The target is a bacterial dephospho-CoA kinase, the enzyme that catalyses the last step of coenzyme A synthesis. The site spans helices, strands and loops in its C-terminal half, and the binder is a nanobody (VHH).

Target sequence: MNSHHFLVGLTGGIGSGKSAAADRLAELGAAVIDTDLIAHALTAPGGAAIEPIRAAFGDAVITVDGALDRKAMRDLAFSDPQARRQLEAIIHPAIRAESDRQIREARGPYAVLVVPLLIESNAYRDRYDRICVVDCPVDVQIARVMTRSHLPEDQVRAIIAVQSSREEKLAAADDVIDNSGDLASLYAQVDRLHARYLAAARATG

Starting nanobody: EVQLVESGGGVVQPGGSLRLSCVASRIISDIPLMAWYRQTPGNQRDWLATILDTGTTYYADSVKGRFTVSRDNAKNTVYLQMNSLRPEDTALYYCRDGGGRYWGQGTLVTVSS

Numbering is sequential along each chain and follows no antibody scheme. The site includes target residues Tyr128 to Arg130, much of Arg166 to Ser180, and a helix bearing Arg192, Leu193 and Arg196. All structures and binding outcomes are predictions from modelled interfaces, not measurements. Each candidate makes one nanobody mutation in the parent, the best design so far.

## Candidate 1: Pro32Ile

Pro32 in CDR1 rests against target Leu193 and Arg196. Judged against the parent, Pro32Ile confers greatly diminished predicted binding. No reliable pose emerges; a larger, β-branched side chain may fit poorly here.

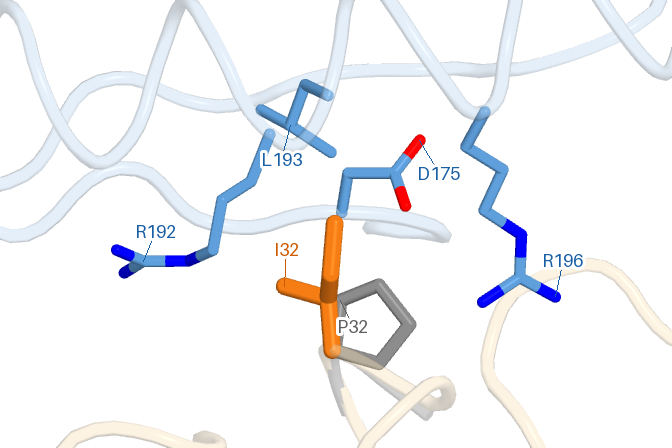
Pro32Ile is shown with the old side chain gray, the new one orange, and target Asp175, Arg192, Leu193 and Arg196 blue. Each close-up shows one of several predicted models, with close polar atoms joined by dashes; the discussion ignores those that don't recur across predictions.

## Candidate 2: Gly100Ser

Gly100 in CDR3 only grazes target Arg130. For Gly100Ser, predicted binding is lower. The pose becomes uncertain, and so faint a contact does not explain the loss.

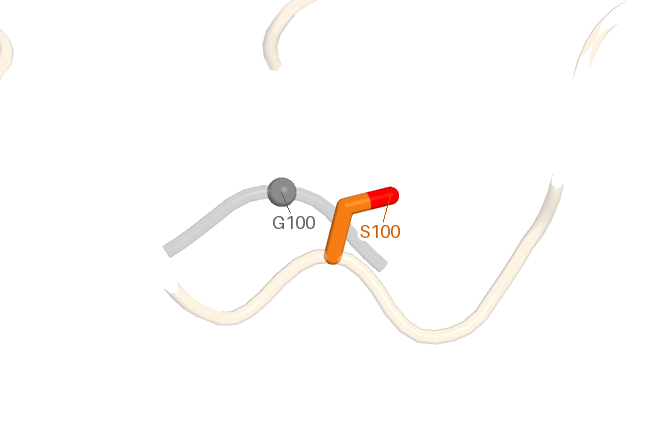
Gly100Ser is shown with no target residue near enough to draw.

## Candidate 3: Leu52Trp

Leu52 in CDR2 makes hydrophobic contact with target Val176. The predicted effect of Leu52Trp on binding is strongly negative. The nanobody cannot be placed reliably, perhaps because the indole overfills the space.

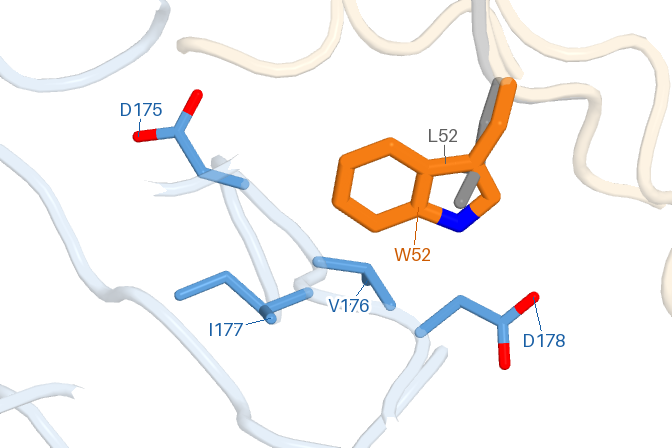
Leu52Trp is overlaid on the parent's pose beside target Asp175 to Asp178.

## Candidate 4: Ser29Arg

The backbone of Ser29 in CDR1 hydrogen-bonds to target Arg192. Ser29Arg is predicted to be a setback. Its contacts are unresolved, but added positive charge may be unwelcome near the target's arginines.

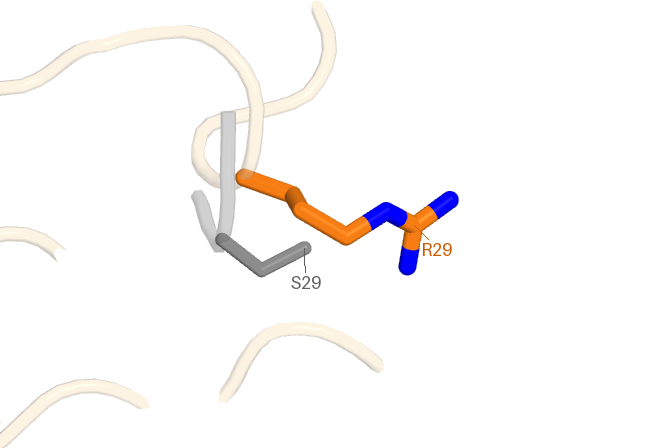
Ser29Arg appears without any target residue in drawing range.

## Candidate 5: Gly98Trp

Gly98 in CDR3 hydrogen-bonds through its backbone to target Arg130. Relative to the parent, Gly98Trp confers much weaker computed binding. No dependable pose results, suggesting that this close backbone approach leaves little room for a side chain.

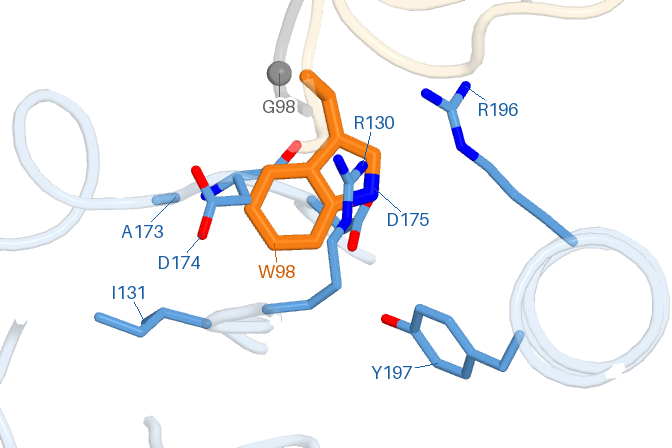
Gly98Trp is overlaid on the parent's pose near target Arg130, Asp174, Asp175 and Tyr197.

## Candidate 6: Leu33Ile

Leu33 in CDR1 lies against target Asp175 and Val176. For Leu33Ile, expected binding is far lower. The complex is poorly defined despite similar hydrophobicity, so leucine's shape and reach probably matter.

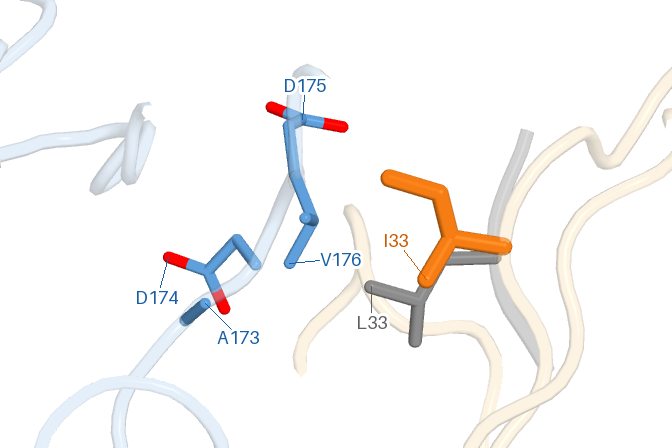
Leu33Ile is superimposed on the parent's pose beside target Ala173 to Val176.

## Candidate 7: Gly98Asp

Aspartate replaces the CDR3 glycine whose backbone bonds to target Arg130. The modelled effect of Gly98Asp on binding is sharply negative. No clear pose forms. As with tryptophan, crowding or lost backbone freedom is plausible, and target Asp174 and Asp175 may add repulsion.

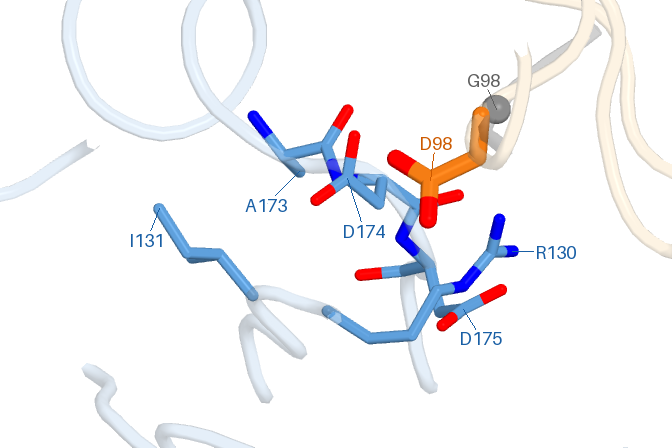
Gly98Asp is overlaid on the parent's pose near target Arg130, Asp174 and Asp175.

## Candidate 8: Asp53Arg

Asp53 in CDR2 forms a salt bridge with target Arg192. Asp53Arg is predicted to be a major setback. Its placement is unreliable, and the charge reversal presumably turns attraction into repulsion.

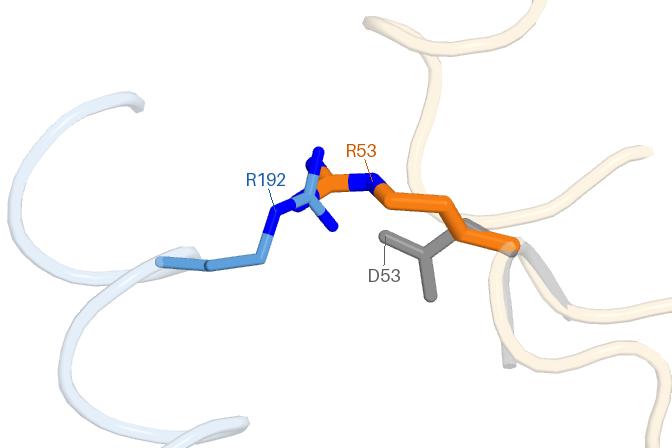
Asp53Arg is superimposed on the parent's pose beside target Arg192.

## Candidate 9: Tyr58Ile

Tyr58 in CDR2 covers target Leu170 and Val176. Against the parent, Tyr58Ile confers greatly reduced predicted binding. No credible pose remains; isoleucine probably cannot span this hydrophobic patch as the ring does.

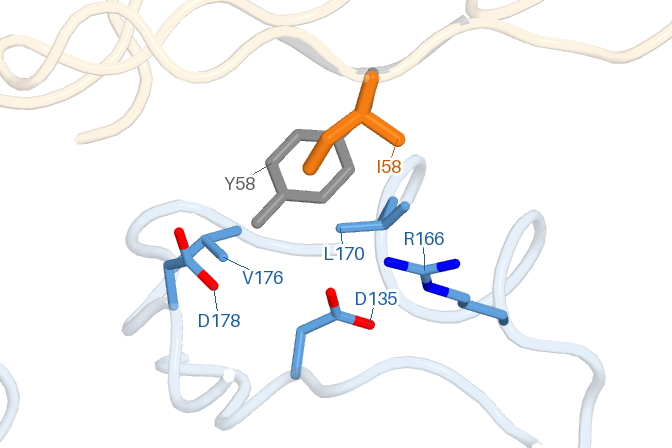
Tyr58Ile is overlaid on the parent's pose near target Arg166, Leu170 and Val176.

## Candidate 10: Asp97Glu

The parent is still the starting design, where Asp97 in CDR3 has no persistent target contact. For Asp97Glu, predicted binding is higher, and this candidate becomes the parent. Glu97 also lacks a lasting contact, but the backbone of nanobody Gly99 gains a hydrogen bond to target Asp174. The benefit may come indirectly, through loop shape.

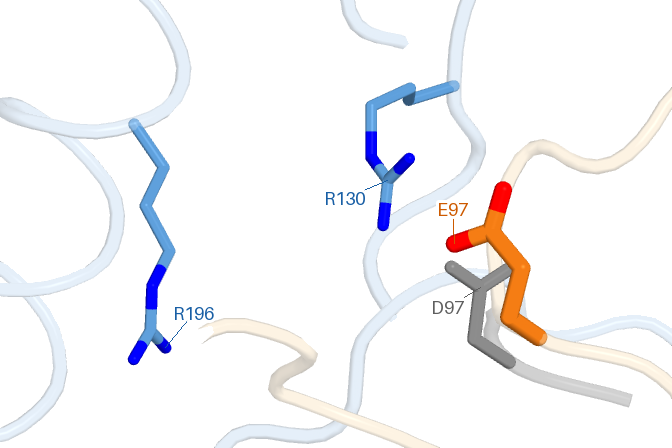
Asp97Glu is shown with target Arg130 and Arg196.

## Candidate 11: Leu33Ala

Alanine shortens the CDR1 leucine that contacts target Asp175 and Val176. The computed effect of Leu33Ala on binding is strongly negative. The pose is uncertain, as with isoleucine, again suggesting a need for leucine's particular fit.

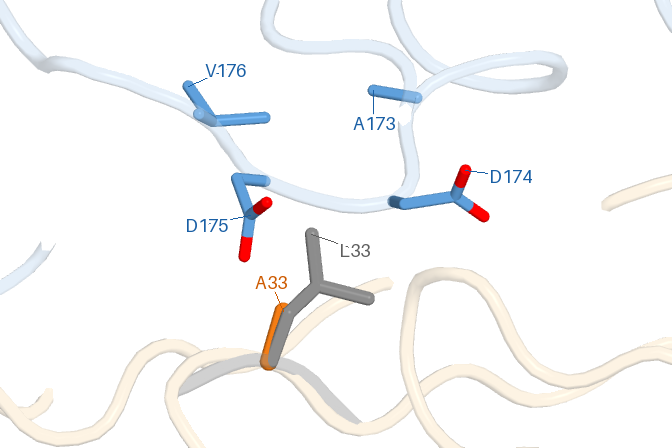
Leu33Ala is overlaid on the parent's pose beside target Ala173 to Val176.

## Candidate 12: Thr54Phe

Thr54 in CDR2 makes only marginal contact with target Arg192. Thr54Phe is expected to be a large setback. No trustworthy complex emerges. The ring may be too bulky, though the contacts establish no cause.

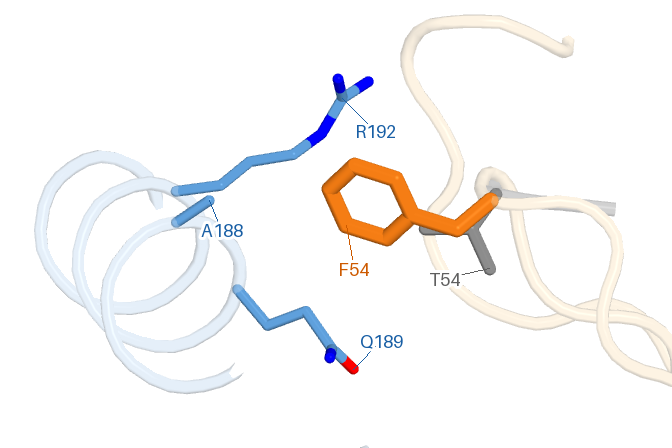
Thr54Phe is shown with target Ala188, Gln189 and Arg192.

## Candidate 13: Pro32Ser

Serine replaces the CDR1 proline resting on target Leu193 and Arg196. Judged against the parent, Pro32Ser confers improved predicted binding and is carried forward with Asp97Glu. Ser32 hydrogen-bonds to target Asp175, while nanobody Leu33 loses contact with target Val176. The new polar bond apparently outweighs the lost packing.

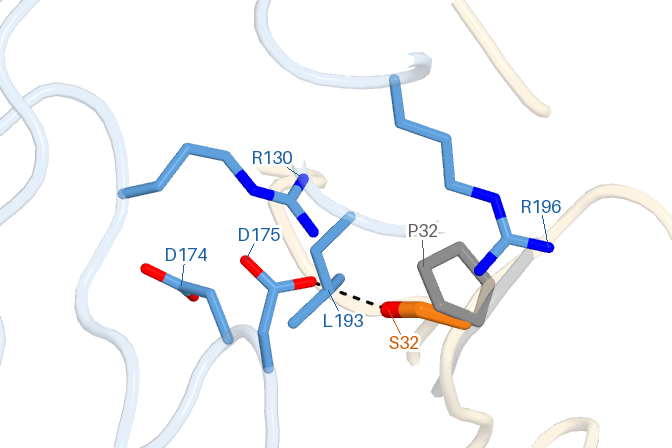
Pro32Ser is shown with target Asp175, Leu193 and Arg196.

## Candidate 14: Ser32Leu

Ser32 in CDR1 now supplies the hydrogen bond to target Asp175. For Ser32Leu, modelled binding is lower, so serine stays. Leu32 contacts target Leu193 and Arg196, as proline did, but lacks serine's hydroxyl, and the parent's salt bridge from nanobody Asp53 to target Arg196 disappears. Hydrophobic contact seems a poor exchange for these polar interactions.

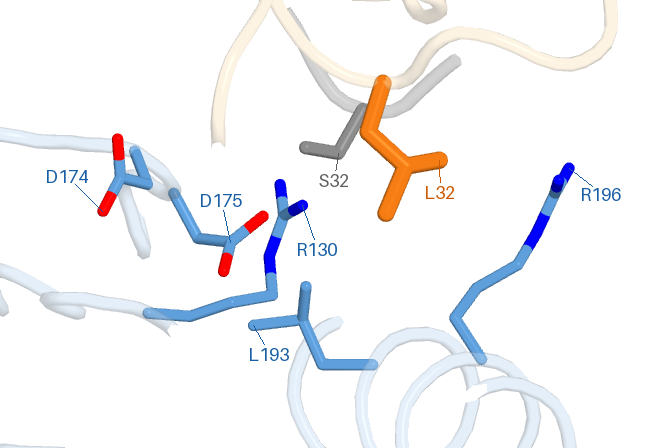
Ser32Leu is shown with target Asp175, Leu193 and Arg196.

## Candidate 15: Asp53Glu

In this parent, Asp53 in CDR2 pairs with target Arg192 and Arg196. Asp53Glu is predicted to be about a wash and is not retained. Glu53 keeps these salt bridges, and nanobody Leu33 regains contact with target Val176. Together with Asp53Arg, this suggests that charge matters more than length.

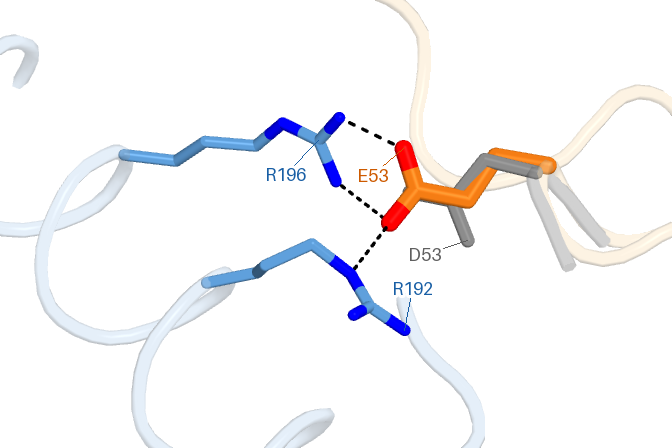
Asp53Glu is shown with target Arg192 and Arg196.

## Candidate 16: Thr56Lys

Thr56 in CDR2 hydrogen-bonds to target Asp178 in the starting design but only brushes it in the parent. Against that parent, Thr56Lys confers improved predicted binding and is kept. Lys56 forms a salt bridge with Asp178, and nanobody Leu33 recovers its contact with target Val176. A long, positive side chain probably engages the carboxylate better.

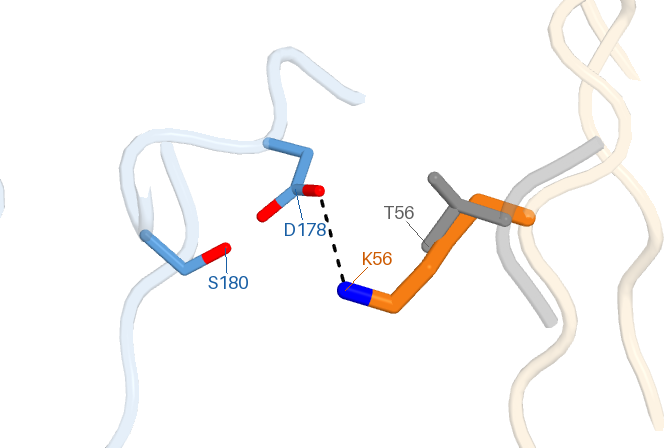
Thr56Lys is shown with target Asp178 and Ser180.

## What the predictions favor

The best design is candidate 16, which combines Pro32Ser, Thr56Lys and Asp97Glu. Its interface is modelled with confidence, and its predicted binding is far better than that of the starting nanobody.

Final sequence: EVQLVESGGGVVQPGGSLRLSCVASRIISDISLMAWYRQTPGNQRDWLATILDTGKTYYADSVKGRFTVSRDNAKNTVYLQMNSLRPEDTALYYCREGGGRYWGQGTLVTVSS

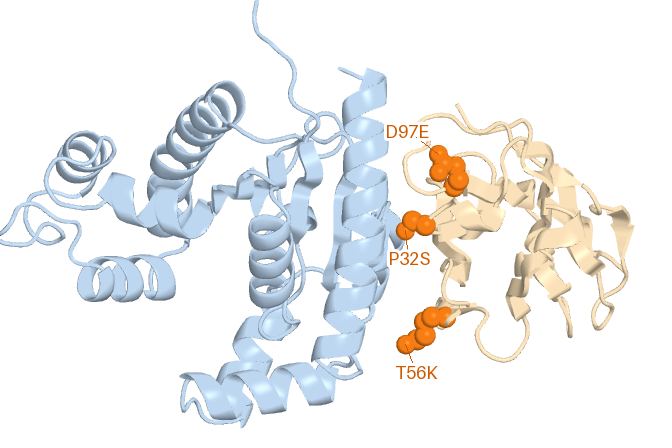
The final complex shows the target in pale blue and the nanobody in pale orange, with the Pro32Ser, Thr56Lys and Asp97Glu side chains as orange spheres.

The predictions favor a closely fitted hydrophobic centre: nanobody Leu33, Leu52 and Tyr58 around target Val176, with the tyrosine also reaching Leu170. Framework Trp47 lies against target Glu167, Leu170 and Ala171, and framework Tyr37 hydrogen-bonds to the backbone of Ala171, although neither is tested by mutation.

Around this centre, they favor complementary polar groups: serine at nanobody position 32 for target Asp175, either acidic residue at 53 for target Arg192 and Arg196, and lysine at 56 for target Asp178. In CDR3, they favor glutamate at 97 and glycine at 98 and 100, while the untested Arg96 pairs with target Asp174.

On the nanobody, the predictions argue against large hydrophobic residues at 32, bulky aromatics at 52 or 54, arginine at 29 or 53, reshaping Leu33 or Tyr58, and adding side chains at Gly98 or Gly100.